Scientist: The target is the tRNA threonylcarbamoyladenosine biosynthesis protein TsaE from Alphaproteobacteria: MSDAISYTLHLGTEADTMGLARKLAAAVPAGSLIALTGDLGAGKSTLARAFIRARLEDDMAEVPSPTFTLVQTYDCDDGVEIWHADLYRLTDPEEAYELGLDEARDEAICLIEWPDRMPDDWWNGALEITLEIAEQGARNATFKGNAARWQALIEKVAS

The starting minibinder is: SKAELKELRERSKERNQELMFEYVDLPASGDNSAEAEAEKEMIRVEMRALRPYQRWLRKEILAQ

A model of the two together, with the target as the first chain:
């Protein structure tokens, strides 16, 4: 409980969201699970797409929504995979194991949309990023997670 | 060739995505149909078989 960190970053423009994505791509290691939550239209897909493109070092990469496919995977040149998943269609959290996400969260970078559908115990190691709409087209990104695991990363991407 | 391995890996990812969609679209385990449960098990078996194949392809691509 006292091990948790929560930090809110203001994103004045979409370019700020793109900048955050690039900093995250540089800092997030394999074996990380990033849970994306927040308002409809707040820019979760924009953040995810920019993250993936930055991590692949390919600004032209196709990053389709994983709504129908559930999981899209991307192969980085260093051998790391990115798993981009939308769990909206899951009706039983145990389905996440059969989709291979349990192994992926230990070995890959997982970007999870609709994370309320994942197993409850997966939150213990996750970084939650909540995007909320603010005034004048701005956004607030709130980071929550275990401090020992995430504090250094949050400080790095917030600077 | 590296290009051929990349094509095989892409096709295996596409197959896995199809299986994932079919798996979550089927009725929950214990539904009233033995055929539905058998189909769900077949999908599960194929998804589990694809994982080591996909890992092998990734390793071969990186070794090129």
């Amino acid at each position: 409980m006292s091990d948790a960190i929560s930090y809110t970053l203001h994103l004045g423009t979409e370019a700020d969201t793109m900048g955050l994505a690039r900093k995250l791509a540089a800092a997030v290691p394999a074996g990380s699970l990033i849970a994306l939550t927040g308002d409809l239209g707040a820019g979760k897909s924009t953040l995810a797409r920019a993250f993936i493109r930055a991590r692949l070092e390919d600004d032209m990469a196709e990053v389709p929504s994983p709504t129908f496919t559930l999981v899209q995977t991307y192969d980085c040149d260093d051998g790391v995979e990115i798993w981009h998943a939308d769990l909206y269609r899951l009706t039983d959290p145990e389905e996440a194991y059969e989709l291979g996400l349990d192994e992926a969260r230990d070995e890959a970078i997982c970007l999870i949309e609709w994370p309320d559908r994942m197993p409850d115990d997966w939150w213990n190691g996750a970084l939650e990023i909540t995007l909320e709409i603010a005034e004048q087209g701005a956004r607030n990104a709130t980071f929550k997670g275990n401090a020992a695991r995430w504090q250094a990363l949050i400080e790095k991407v917030a600077s | 060739s590296k290009a051929e391995l990349k094509e095989l890996r892409e096709r295996s990812k596409e197959r896995n995505q199809e299986l994932m969609f079919e798996y979550v679209d089927l009725p929950a385990s214990g539904d009233n149909s033995a055929e539905a449960e058998a189909e769900k098990e077949m999908i599960r078996v194929e998804m589990r078989a694809l994982r080591p194949y996909q890992r092998w392809l990734r390793k071969e691509i990186l070794a090129q």

All structures and outcomes here are computed, not measured.

In the first trial, should the binder with Leu19Val, Met20Ala, Arg55Lys and Arg58Phe bind worse than the start, our baseline?

Colleague: Yes, it is predicted to bind far worse. No reliable pose emerges, so any cause is an inference. Binder Met20 rests against target Val71 and Leu99, and alanine is probably too short to cover that hydrophobic patch.

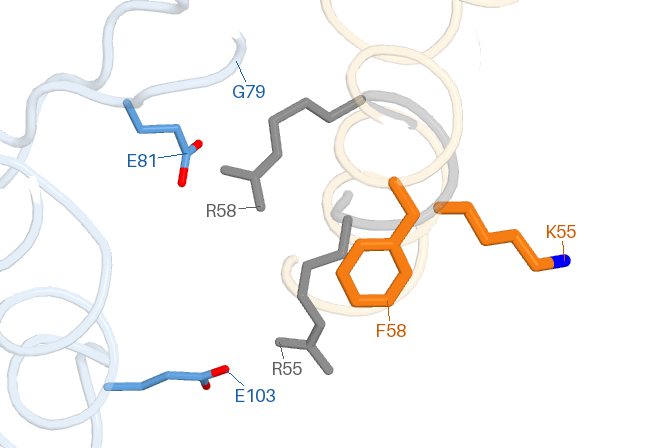
Arg58Phe and Arg55Lys overlaid on the baseline pose near target Gly79, Glu81 and Glu103, with old side chains gray, new ones orange and target residues blue. Each close-up shows one of several predicted models, with close polar atoms joined by dashes; a bond that most other predictions lack is treated as absent in the text.

Scientist: How do Gln17Asn, Met20Gln, Phe21Asn and Arg44Lys affect affinity?

Colleague: Predicted affinity hardly changes, so the baseline stays. Binder position 17 loses its hydrogen bond to target Gln72, while the new Gln20 and Asn21 bond to the target backbone at Val71 and Phe68. The gains may offset the loss.

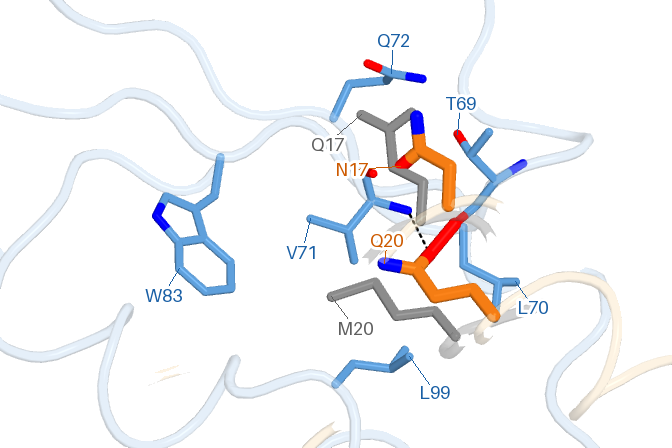
Met20Gln and Gln17Asn near target Thr69, Val71, Gln72 and Leu99.

Scientist: Do Phe21Trp and Arg51Tyr improve binding?

Colleague: No, predicted binding falls sharply, and the binder's placement becomes uncertain. Binder Arg51 normally hydrogen-bonds to the backbone of target Glu98, a contact that a rigid, uncharged tyrosine may not reproduce.

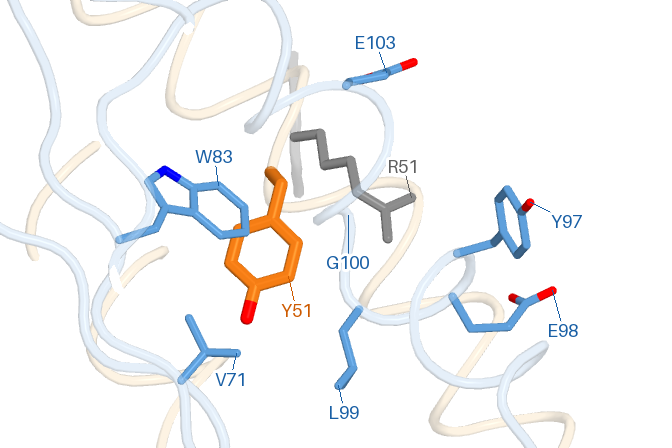
Arg51Tyr near target Glu98, Leu99 and Gly100.

Scientist: Should Arg9Met, Met47Gly, Arg55His and Arg58Met weaken binding?

Colleague: Yes, the prediction is far worse, with no dependable pose. The baseline's Arg9 forms salt bridges with target Asp75 and Glu81, and its Arg55 with target Glu103. Removing positive charge probably undermines these, and glycine may loosen the second helix.

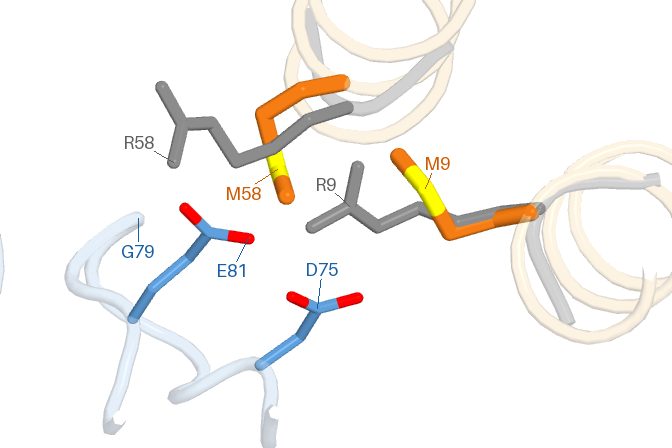
Arg58Met and Arg9Met overlaid on the baseline pose near target Asp75, Gly79 and Glu81.

Scientist: What is the effect of Arg9His, Gln17Leu, Tyr23Arg and Arg48Lys?

Colleague: Computed affinity drops steeply. The new contacts are uncertain, but leucine cannot make binder Gln17's hydrogen bond to target Gln72, and the binder gives up the Tyr23 ring that lies against target Glu95 and Glu98.

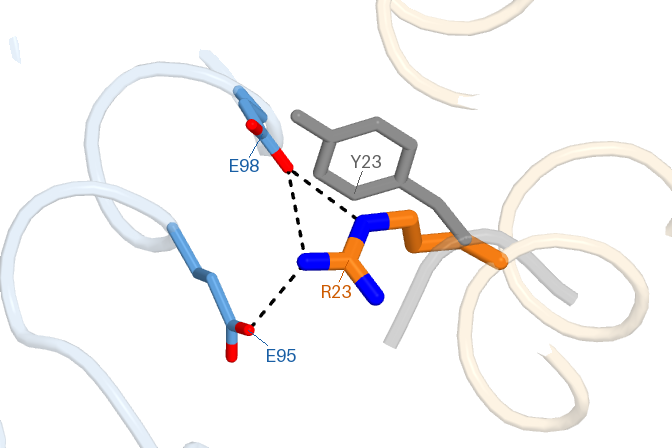
Tyr23Arg near target Glu95 and Glu98.

Scientist: Does pairing Gln17Arg with Phe21Trp improve on the baseline?

Colleague: No, predicted binding declines. Binder Trp21 contacts target Phe68 and Arg89, but arginine at 17 loses the packing against target Thr69 and the bond to Gln72. Since tryptophan permits a pose here, Arg51Tyr looks the likelier cause of the earlier pair's collapse.

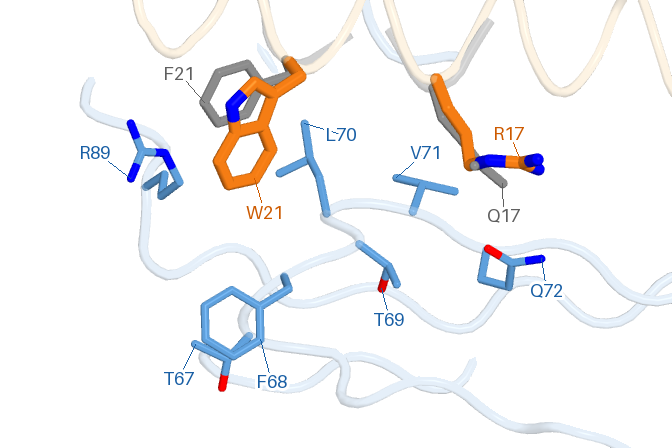
Phe21Trp and Gln17Arg near target Phe68, Thr69, Gln72 and Arg89.

Scientist: Should the Phe21Gln and Pro27Asn variant bind worse?

Colleague: No, it is predicted to bind far better and becomes the baseline. Binder Gln21 keeps the contact with target Phe68 and adds Thr69. Binder Asn27 hydrogen-bonds to target Glu95, where proline had no steady partner, and binder Val24 now reaches target Arg89. Removing proline may also relax the first helix, though neither mutation can take the credit alone.

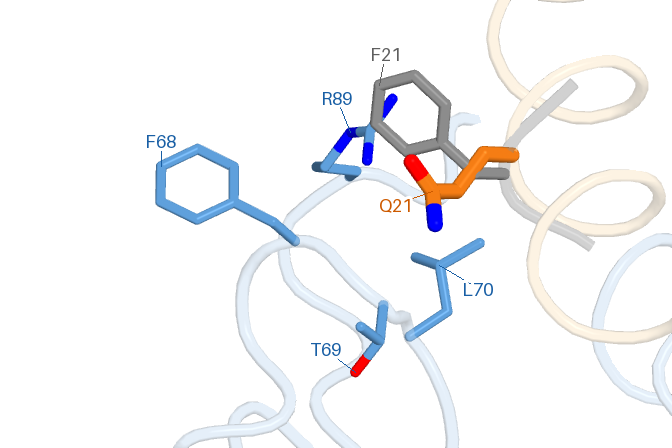
Phe21Gln near target Phe68, Thr69, Leu70 and Arg89.

Scientist: On that baseline, what do Arg44Ala, Arg51Glu, Arg55Asn and Arg58Met do?

Colleague: Predicted affinity decreases greatly, leaving no credible pose. The second helix loses four positive charges and gains a negative one, which probably suits the target's acidic Glu81, Glu98 and Glu103 poorly.

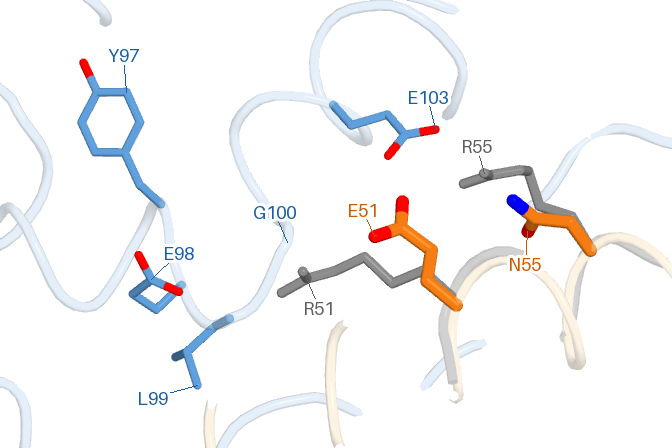
Arg51Glu and Arg55Asn overlaid on the baseline pose near target Glu98, Gly100 and Glu103.

Scientist: Is binding better with Met20Gln, Gln21Asn, Ala34Pro and Arg48Lys?

Colleague: No, modelled binding declines. Both new amides make hydrogen bonds to the target, but binder position 48 loses its salt bridge to target Glu98. Binder Pro34 has no steady target contact and might disturb its helix. The contacts don't single out a cause.

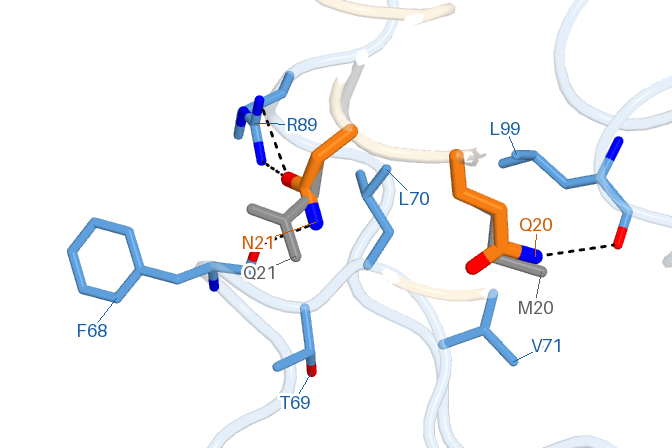
Met20Gln and Gln21Asn near target Phe68, Val71, Arg89 and Leu99.

Scientist: Should Tyr23Ile with Arg44Asp bind worse than the baseline?

Colleague: Yes, far worse in the prediction, and without a settled pose. Both original binder residues lean against target Glu98. Aspartate may repel it, while isoleucine lacks tyrosine's broad ring.

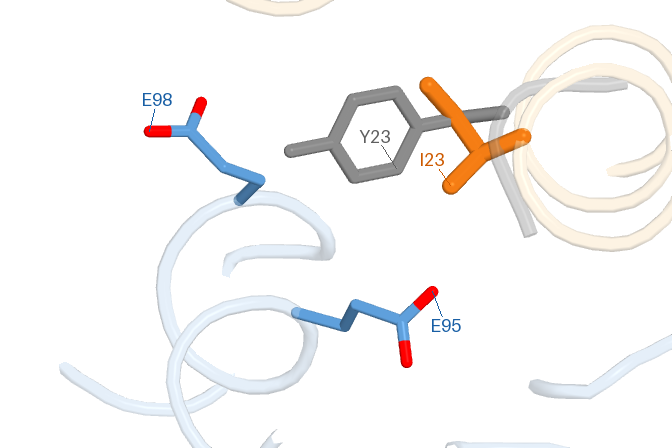
Tyr23Ile overlaid on the baseline pose near target Glu95 and Glu98.

Scientist: How does affinity respond to Lys13His and Leu62Gln?

Colleague: It is predicted to fall sharply, with the binding geometry unresolved. Binder Lys13 hydrogen-bonds to target Thr73 and pairs with Asp75, and a shorter, mostly neutral histidine probably cannot do both. Binder Leu62's contact with target Gly79 may also suffer.

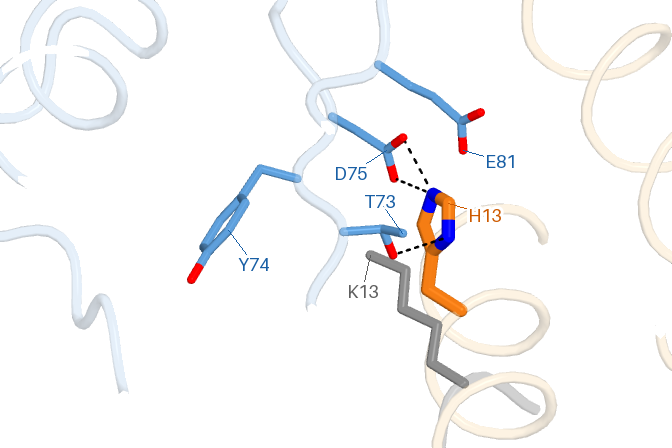
Lys13His near target Thr73 and Asp75.

Scientist: Do Asn27Glu and Arg58Met bring an improvement?

Colleague: No, computed binding is much weaker, with no trustworthy pose. Glutamate would put a negative charge beside target Glu95, and methionine cannot replace binder Arg58's hydrogen bond to the backbone of target Gly79. Either could contribute.

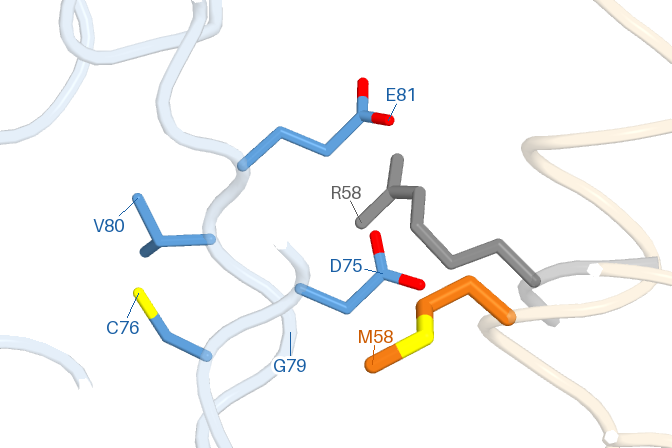
Arg58Met near target Asp75, Gly79 and Glu81.

Scientist: Should we expect weaker binding from Gln17Phe, Val24Ser, Arg48Glu and Leu62Gln?

Colleague: Yes, far weaker binding is predicted, and the binder cannot be placed reliably. Phenylalanine lacks the amide that bonds to target Val71 and Gln72, serine offers target Leu70 less hydrophobic surface, and glutamate probably repels target Glu98.

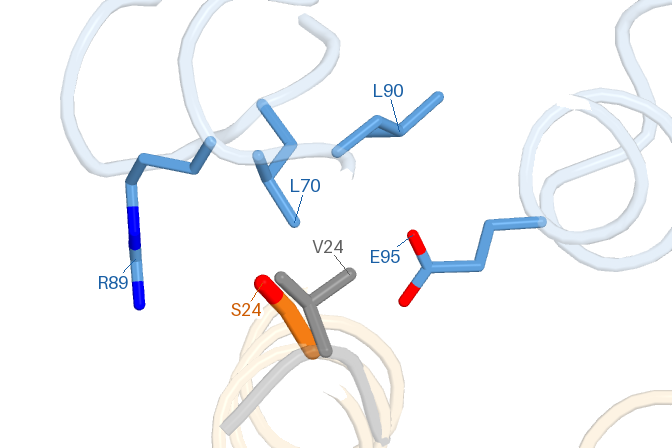
Val24Ser overlaid on the baseline pose near target Leu70 and Arg89.

Scientist: What effect do Arg9His, Gln21Met, Arg44His and Leu62Ser have?

Colleague: Predicted affinity decreases. Binder Met21 keeps glutamine's contacts, and binder His44 hydrogen-bonds to target Glu98. However, binder position 9 trades its salt bridges for a hydrogen bond to target Asp75, position 62 leaves target Gly79, and binder Arg48 loses its bridge. Weaker charge pairing is a plausible reason.

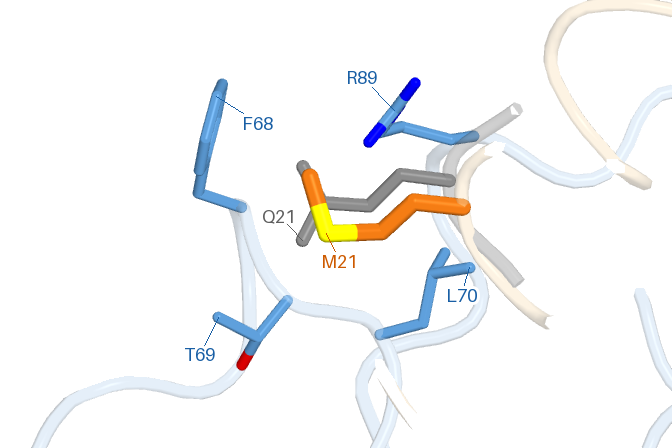
Gln21Met near target Phe68 and Thr69.

Scientist: Does the Asp25Trp and Arg58Ser version bind better?

Colleague: No, predicted binding is on a par, so the baseline stays. Binder position 25 loses its salt bridge to target Arg89, and position 58 its bond to target Gly79. Binder Arg9, Arg51 and Leu62 shed contacts too. The contacts don't explain why this costs so little.

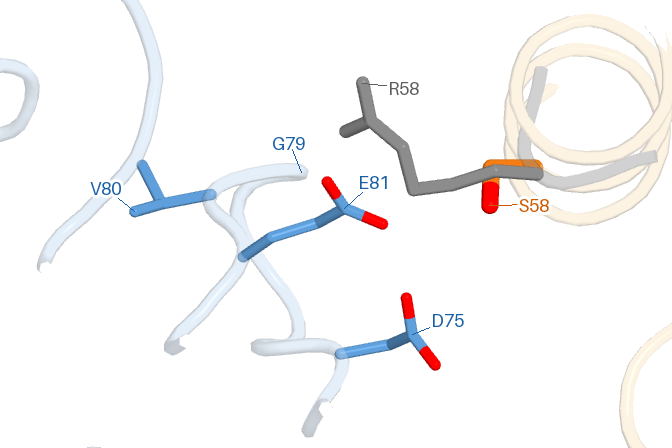
Arg58Ser near target Asp75, Gly79 and Glu81.

Scientist: Should Met20Trp, Asp25Tyr, Arg51Gln and Arg58Asn make binding worse?

Colleague: Yes, predicted binding is far worse, with no clear pose. Since binder positions 25 and 58 have just tolerated other changes, suspicion falls on tryptophan crowding target Val71 and Leu99, or on the loss of arginine's reach and charge near target Glu98.

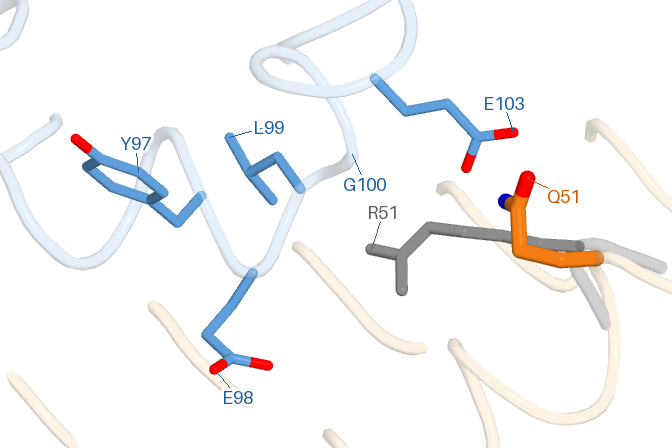
Arg51Gln overlaid on the baseline pose near target Glu98, Leu99 and Gly100.

Scientist: How do Ile43Leu, Arg44Lys, Arg48Lys and Arg55Lys affect affinity?

Colleague: Predicted affinity increases, and all four are carried forward. Binder Lys55 keeps the salt bridge to target Glu103 and adds Glu107, while binder Arg58 gains one to target Glu81 and binder Val24 reaches target Leu99. The binder's Lys44 still rests against target Glu98, its Lys48 only grazes that residue, and its Leu43 has no steady target contact. The added bridges may outweigh the one lost at 48, but no mutation is tested alone.

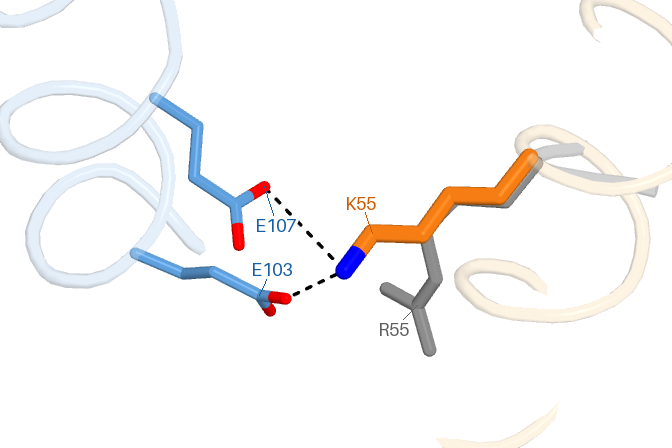
Arg55Lys near target Glu103 and Glu107.

Scientist: Which design is best overall?

Colleague: The one combining Phe21Gln, Pro27Asn, Ile43Leu, Arg44Lys, Arg48Lys and Arg55Lys. It has a confidently modelled interface and is predicted to bind far better than the start: SKAELKELRERSKERNQELMQEYVDLNASGDNSAEAEAEKEMLKVEMKALRPYQKWLRKEILAQ

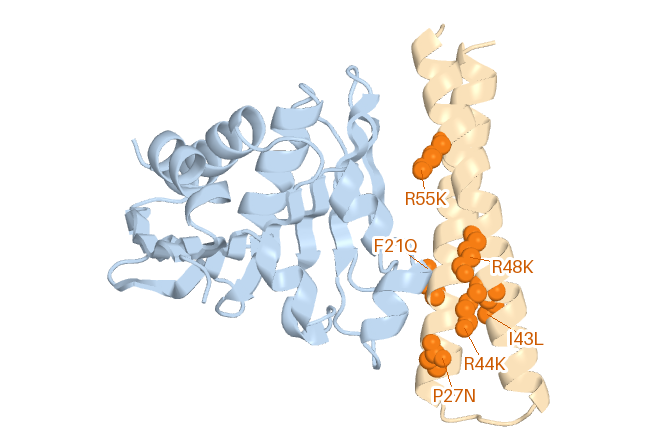
The final complex, with the target pale blue, the binder pale orange and side chains that differ from the start as orange spheres.

Scientist: What does this target want from a binder?

Colleague: The predictions favor a small hydrophobic center on the first helix, where binder Met20 and Val24 cover target Leu70, Val71 and Leu99, and binder Tyr23 lies against target Glu95 and Glu98. Around it they favor amides: glutamine at 17 for target Val71 and Gln72, glutamine at 21 by target Thr69, and asparagine at 27 for target Glu95.

They also favor positive side chains facing the acidic patches: binder Arg9 and Lys13 at target Asp75, binder Lys44 and Arg51 at target Glu98, and binder Lys55 at target Glu103 and Glu107. The salt bridges from binder positions 25 and 48 appear dispensable, and 58 tolerates serine, although its other replacements all occur in much poorer variants.

The predictions argue against acidic residues at binder positions 27, 44, 48 and 51, stripping several positive charges, very small or bulky residues at 20, larger or nonpolar ones at 17, and losing the ring at 23. Every trial combines mutations, so each of these preferences remains an inference.